Side-chain preferences of a minibinder against ribosomal protein uL10

The site on large ribosomal subunit protein uL10 is a mostly helical, largely nonpolar surface, rich in leucine, methionine and alanine. With few polar groups to pair with, a binder faces the problem of excluding water from an uneven stretch of hydrocarbon. The binder here is an 80-residue miniprotein that meets this surface with three helices.

Target sequence: MPSEKILKEKEAFVASLREKMEGSVAGVIVDYKGINVADDTKLRKELREAGVEYFVVKNTMLRLAVKETGLAGLAEVLKGSTALAVSKEDPTAAARILNKFAEASKGKFSLKSGYMEGKVLDEAELTAIAKLPDYKGMLSMFAGALTSTLSGLAVAMQAYVDKQEEPAA

Starting binder: SEEILIIIILIIEEKLMRIIRRRMEERRRRGGRSERDRRLNRLAQVILDVLRGLAREKRRIIEKNPDMMIKYRIIKMIMQ

Predicted structure:
């Protein structure tokens, strides 16, 4: 039956979508209405270069993919023209790039929701992620933080040694 | 950017403290009554006290600033 074949194709698509989302470290849901072809081409290029997969998806399919999962809260924003961005390794790239285009669009392209590490994000959390430095910048700051931690510990250990040379109070 | 650096340093300090506490506990559970085990745990306690002081100051700064607190929660989630 054509109806049975179409149902199986829908079920396979939902299963594939669910696996993709479960295999990702982060995702962002956007309203892509109002983005022009030139900006969409630029957006897709930047996302691809950052290792972010971006595609238009039907709300009903995405709603089914998150049903009965830890991401079920995403279903609340699945209205209108929906696209999904997923990232397997970089937790911040999707939100950062998409937010850049959303701000340039002056309200025509917007972020609806997102998730990270299996948790649904509210708008404030999504905005904070979008404003973080890129992954390379975060790694550089992490290296600096390790150096600072070691330096702070070295200073404190020297003070401890100096205190042992003083009379007990 | 300075705010993010403070947050990352705090997270590192917190992780180090957890590792040190776990090592001290493991040493105690093995029944380590040797002089070496006692000296190692004494040194570990000094390091732990130093890290606690460093972390306390950074927590105070972050907790006073709601925007930093949101960033702290997010970065901590990323770093797990």
């Amino acid at each position: 039956m054509p109806s049975e074949k179409i149902l199986k194709e829908k079920e396979a698509f939902v299963a594939s979508l669910r696996e993709k989302m479960e295999g990702s470290v982060a995702g962002v849901i956007v309203d892509y209405k109002g983005i022009n072809v030139a900006d969409d081409t630029k957006l897709r290029k930047e996302l691809r270069e950052a290792g972010v997969e971006y595609f238009v998806v039907k709300n009903t399919m995405l709603r089914l993919a998150v049903k009965e999962t830890g991401l079920a809260g995403l279903a609340e924003v699945l209205k209108g023209s929906t696209a999904l961005a997923v990232s397997k390794e970089d937790p911040t790239a999707a939100a950062r790039i998409l937010n850049k285009f959303a701000e340039a669009s002056k309200g025509k392209f917007s972020l609806k929701s997102g998730y990270m590490e299996g948790k649904v994000l509210d708008e404030a959390e999504l905005t904070a992620i979008a404003k973080l430095p890129d992954y390379k910048g975060m790694l550089s700051m992490f290296a600096g933080a390790l150096t600072s931690t070691l330096s702070g510990l070295a200073v404190a250990m020297q003070a401890y040694v100096d205190k042992q040379e003083e009379p007990a109070a | 950017s300075e705010e993010i650096l403070i947050i990352i340093i705090l997270i590192i300090e917190e992780k180090l403290m957890r590792i040190i506490r776990r090592r001290m506990e493991e040493r105690r559970r093995r029944g380590g009554r040797s002089e070496r085990d006692r000296r190692l745990n004494r040194l570990a306690q000094v390091i732990l006290d130093v890290l606690r002081g460093l972390a306390r100051e950074k927590r105070r700064i972050i907790e006073k600033n709601p925007d930093m607190m949101i960033k702290y929660r997010i970065i901590k989630m990323i770093m797990q």

All structures are predicted, and the binding outcomes are computed from them rather than measured. Each step mutates the parent sequence, meaning the best design so far, which changes only when a variant ranks higher. Below, residues numbered up to 80 belong to the binder, and higher numbers to the target.

Step 1 makes I75V in helix 3, where isoleucine rests on target L132 and M138. The variant is predicted to be about as effective a binder as the parent sequence. Valine keeps only the L132 contact, which suggests that a slightly shorter aliphatic group suffices.

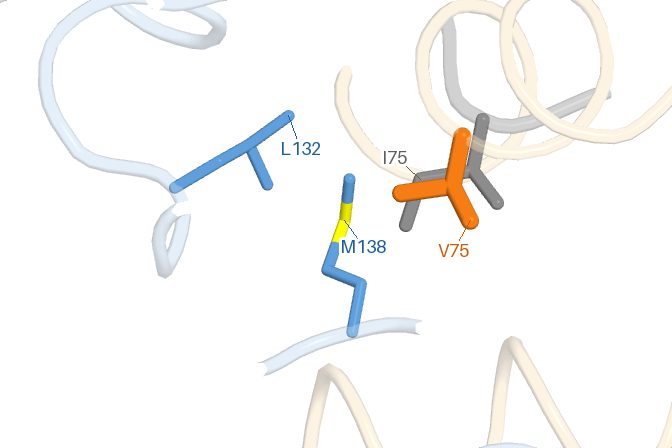
I75V beside target L132 and M138, with the old side chain gray, the new one orange and target residues blue. Dashes in these pictures mark polar contacts in a single prediction; the discussion ignores those that don't recur across predictions.

Step 2, L5V, shortens a helix 1 leucine lying against target M141 and A145. Against the parent sequence, it likely ties on predicted binding. The valine cannot be placed reliably, so contacts offer no explanation.

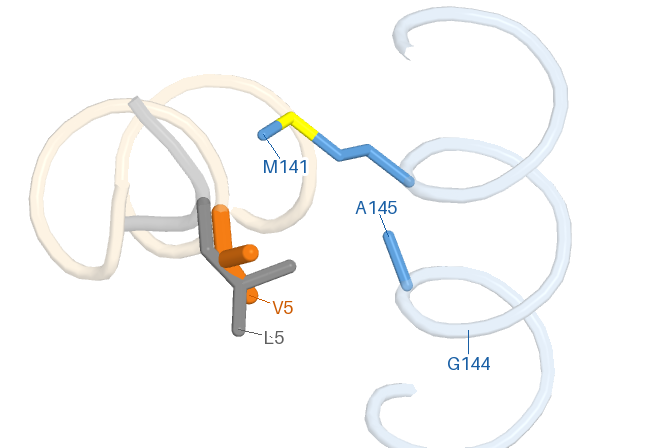
L5V with target M141, G144 and A145.

Step 3, V50W, enlarges a helix 2 valine that meets target L153 and A156. Once it is in the sequence, affinity is expected to be essentially unchanged. Tryptophan keeps both partners and adds G152, while binder I8 loses target A145, so gain and loss may cancel.

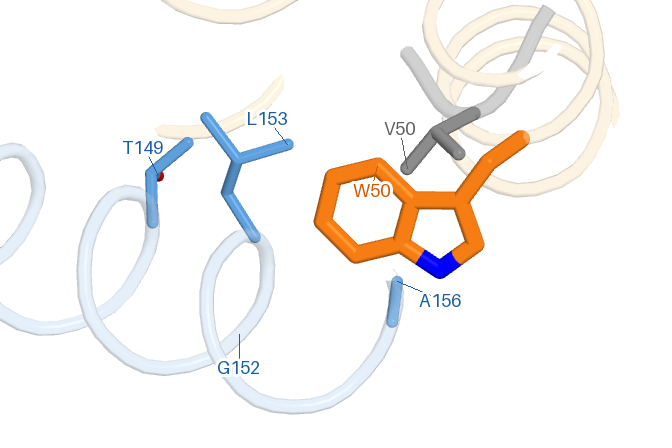
V50W with target T149, G152, L153 and A156.

Step 4, L43Q, replaces a helix 2 leucine that only grazes target M157. With this mutation, the modelled association seems to deteriorate. The glutamine's position is uncertain, but a polar amide plausibly suits the neighboring methionine less well than leucine does.

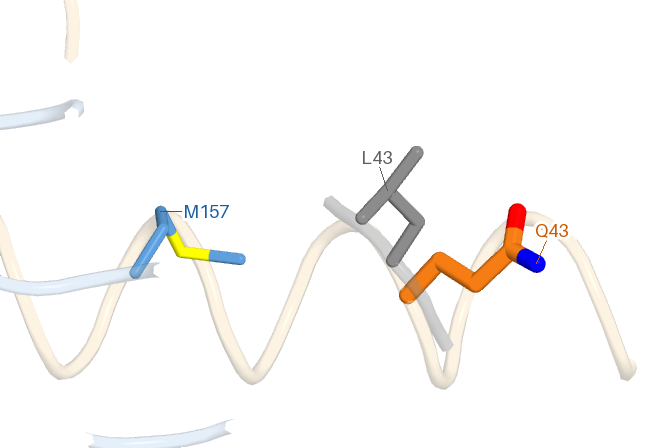
L43Q next to target M157.

Step 5, I75Y, puts an aromatic ring in place of the isoleucine on target L132 and M138. The takeaway is that predicted binding deteriorates. Tyrosine has no well-defined placement, and its rigid ring may be too large for the space.

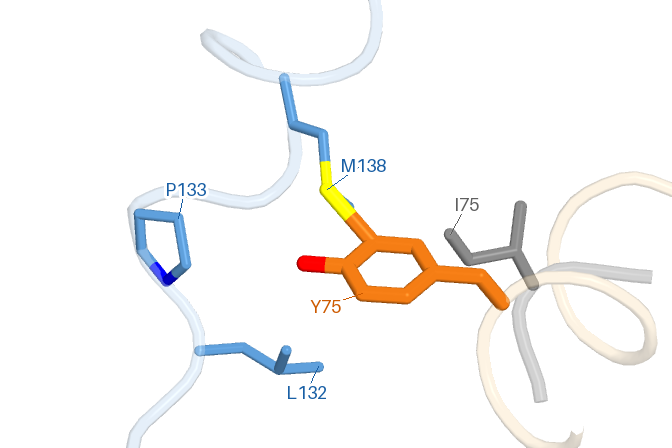
I75Y with target L132, P133 and M138.

Step 6, M79F, changes a methionine near the end of helix 3 that contacts target F142. This variant is predicted to be a stronger binder and becomes the parent sequence. Phenylalanine retains F142 and also reaches Y135, M138 and L139, probably because its broad ring covers this aromatic and aliphatic patch better than a thin, flexible chain. Elsewhere, binder I11 gains target F142 and I78 gains Y135, while I4 loses L132 and I8 loses A145.

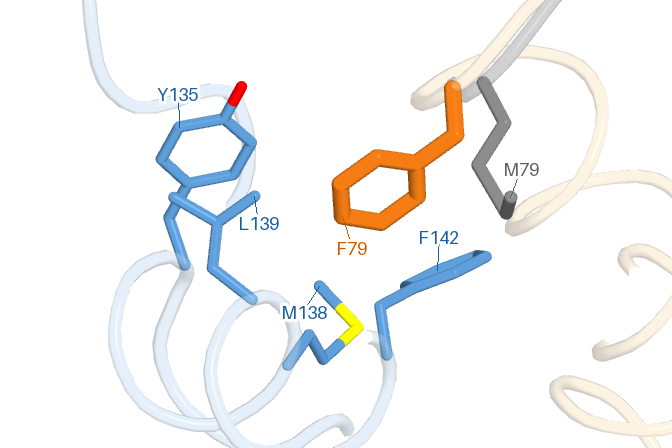
M79F among target Y135, M138, L139 and F142.

Step 7, L5K, introduces a charge where the helix 1 leucine now touches only target M141. The computed comparison with the parent sequence is likely a tie. Lysine also lies against M141, so its methylene groups may stand in for leucine while the amine stays solvated.

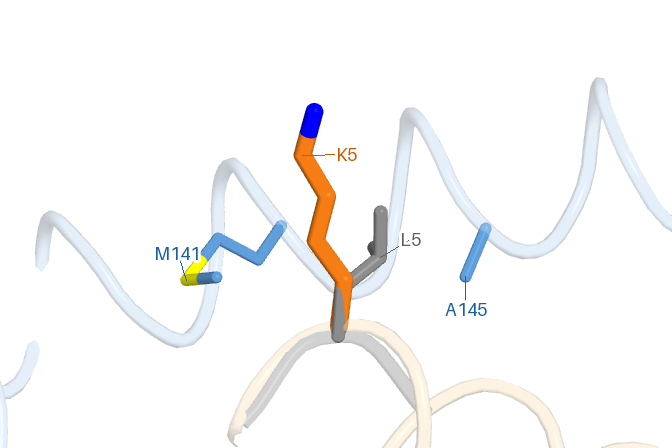
L5K with target M141 and A145.

Step 8, I4S, replaces the helix 1 isoleucine that covers target P133 and M141. With serine in place, affinity is expected to be lower. Serine merely brushes M141, and the loss of buried nonpolar surface is the likely cost. Binder L5, I8 and I70 pick up contacts, but I11 loses target F142 and I78 loses Y135.

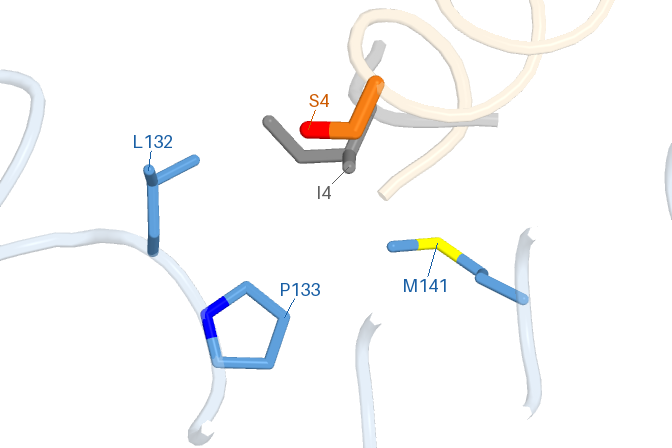
I4S with target L132, P133 and M141.

Step 9, E13D, shortens a helix 1 glutamate that scarcely reaches target T149. The modelled association seems to hold. Aspartate forms a hydrogen bond to T149, and binder L51 gains target L153. The new bond may do little more than replace bonds to water.

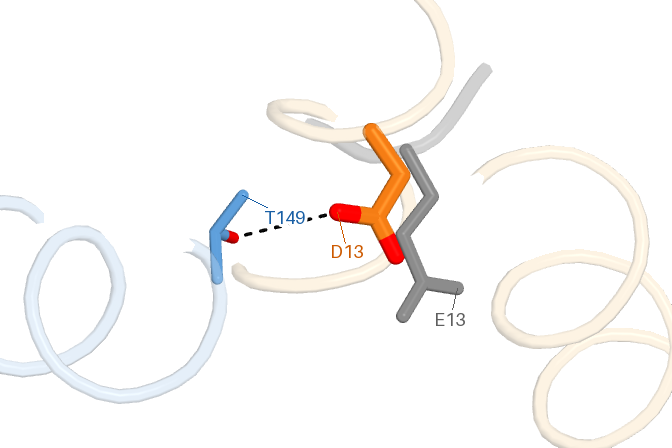
E13D next to target T149.

Step 10, I75A, trims the helix 3 isoleucine, which in this parent sequence sits on target L132. Here, predicted binding deteriorates. Alanine makes no consistent target contact. Binder I11 loses F142 and F79 loses Y135, although I4 gains L132 and L51 gains L153. Together with the valine and tyrosine variants, this points to a need for a medium-sized aliphatic side chain.

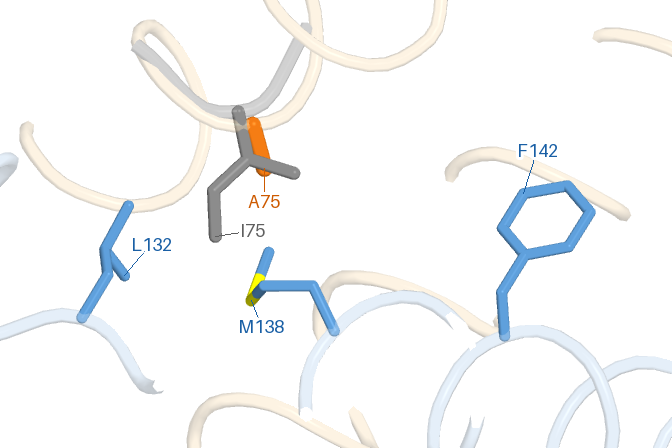
I75A with target L132, M138 and F142.

Step 11, I12V, removes one carbon from a helix 1 residue set against target F142, A145, L146 and T149. The result is a stronger predicted binder, and the mutation joins M79F in the parent sequence. Valine gives up T149 but keeps the rest, and binder I70 gains target A124. Space here may be tight, so that a smaller group lets the helices settle together more easily.

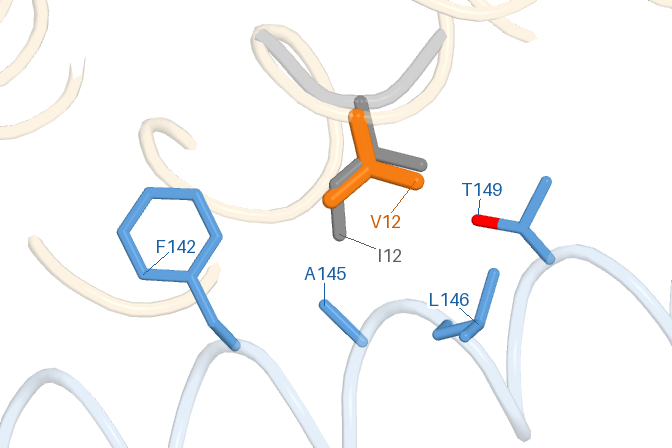
I12V among target F142, A145, L146 and T149.

Step 12, I78S, replaces a helix 3 isoleucine that spans target P91, M116 and Y135. Against the parent sequence, it likely loses on predicted binding, and by a wide margin. Where the serine sits is unclear, but so small and polar a group probably cannot fill the hydrophobic junction of a target loop, strand and helix.

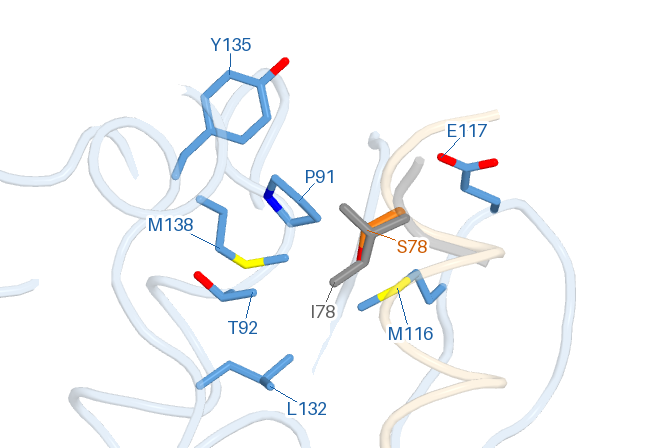
I78S with nearby target residues, including P91, M116 and Y135.

Step 13, I11V, shortens a helix 1 isoleucine that leans on target F142. Once valine is present, affinity is expected to be higher, and the parent sequence becomes I11V+I12V+M79F. Valine only skims F142, and binder I75 loses its contact with that ring. These losses do not themselves explain the gain, though relief of crowding around F142 is possible.

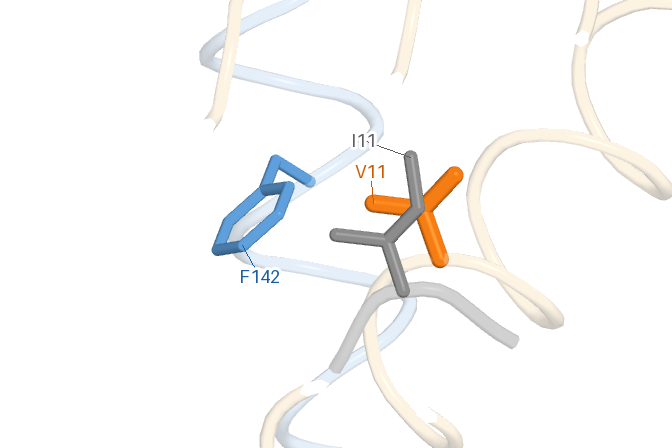
I11V next to target F142.

Step 14, I47A, cuts back a helix 2 isoleucine in contact with target L153 and M157. The modelled association seems to improve, and the mutation is carried forward. Alanine touches both residues only lightly, while binder L16 gains target L150 and V50 loses A156. Removing a beta-branched side chain may favor the helix or ease its fit against the target.

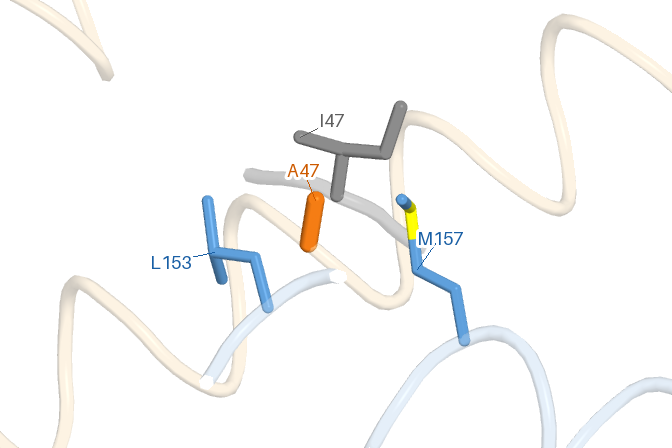
I47A with target L153 and M157.

Step 15, I70K, places a charge where a helix 3 isoleucine meets target A124 and E125. In short, predicted binding holds steady. Lysine lies against A128 instead, and the salt bridge from binder R73 to target E125 disappears, which suggests that this edge of the interface tolerates rearrangement.

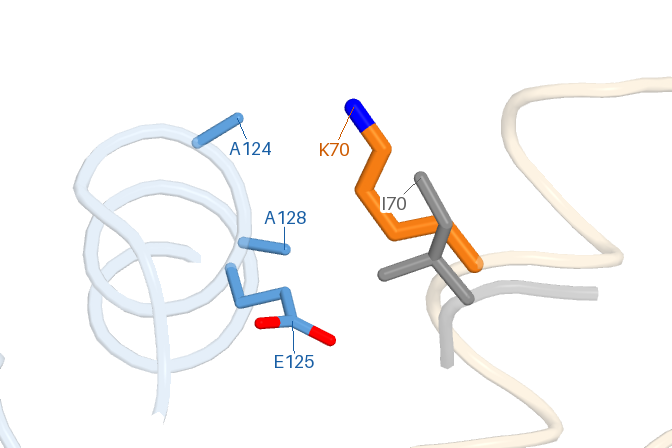
I70K with target A124, E125 and A128.

Step 16, R33D, reverses the charge of a binder loop residue with no persistent target contact. The variant is predicted to bind about as well as the parent sequence. Aspartate also stays clear of the target, the likely reason that the charge matters little.

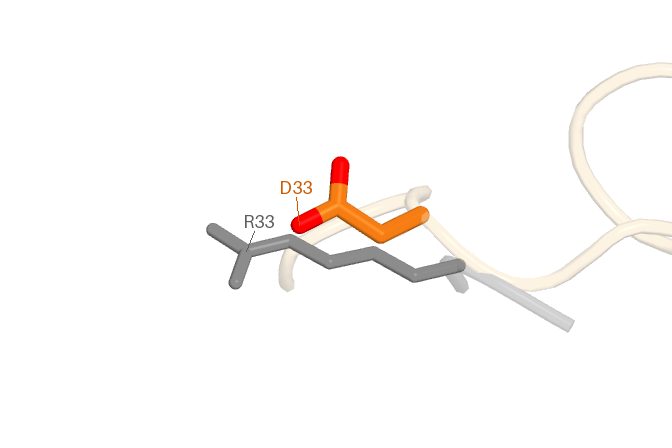
R33D, with no target residue near enough to be drawn.

Step 17, V12W, puts a bulky indole in place of the valine on target F142, A145 and L146. It likely loses heavily to the parent sequence on computed binding. Tryptophan touches F142, L146 and T149 but not A145, and binder L16 loses both L146 and T149. The ring may wedge the helices apart, consistent with valine outranking isoleucine here.

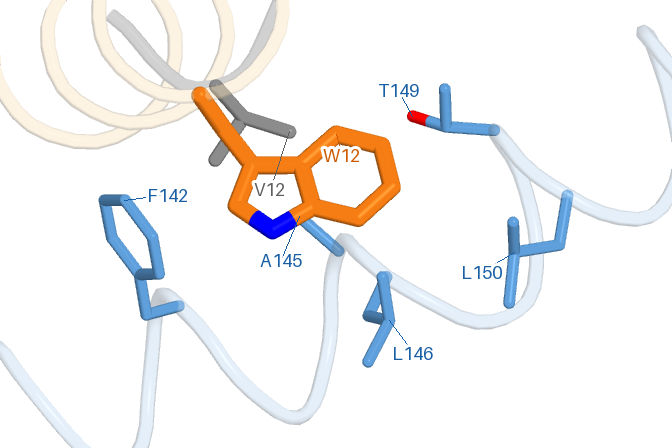
V12W among target F142, A145, L146, T149 and L150.

Step 18, A47L, enlarges the helix 2 alanine that just reaches target L153 and M157. With leucine in the sequence, expected affinity is about the same, so alanine stays. Leucine makes fuller contact with both residues, and binder K15 gains target F142. Since alanine and leucine rank alike, the drawback of isoleucine is more plausibly its beta branch than its size.

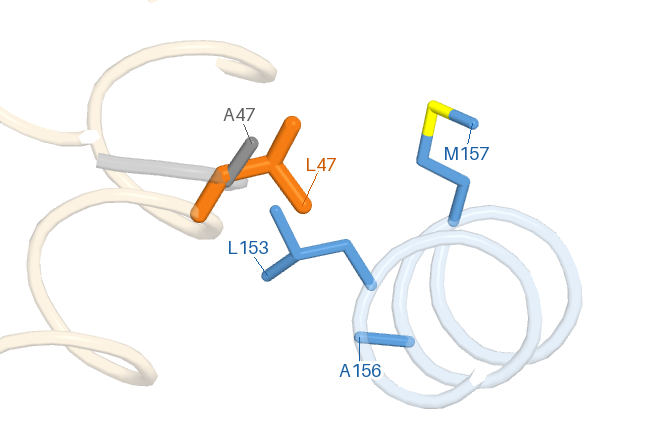
A47L with target L153, A156 and M157.

The best design in the series is I11V+I12V+I47A+M79F. It ranks far above the starting binder in predicted binding, and its interface is modelled with confidence.

Final binder: SEEILIIIILVVEEKLMRIIRRRMEERRRRGGRSERDRRLNRLAQVALDVLRGLAREKRRIIEKNPDMMIKYRIIKMIFQ

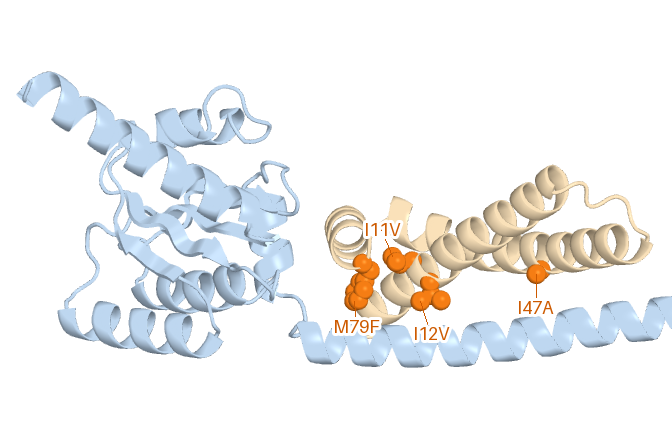
The final complex, with the target pale blue, the binder pale orange and side chains that differ from the start as orange spheres.

The predictions favor a nonpolar binding face whose side chains are sized to each part of the target. On helix 3, they favor phenylalanine at 79 against target Y135, M138, L139 and F142, a substantial hydrophobe such as isoleucine at 78 against P91, M116 and Y135, and isoleucine or valine at 75 against L132. On helix 1, they favor isoleucine at 4 over P133 and M141 and compact valines at 11 and 12 near F142, with the unvaried I8 and L16 extending the contact. On helix 2, they favor leucine at 43 beside M157 and Y160, and alanine or leucine at 47.

Binder positions 5, 13, 33, 50 and 70 accept the mutations tried without predicted benefit, even where a hydrogen bond or a larger ring is added. The predictions argue against polar replacements at 4, 43 and especially 78, against alanine or tyrosine at 75, and strongly against a ring as bulky as tryptophan at 12.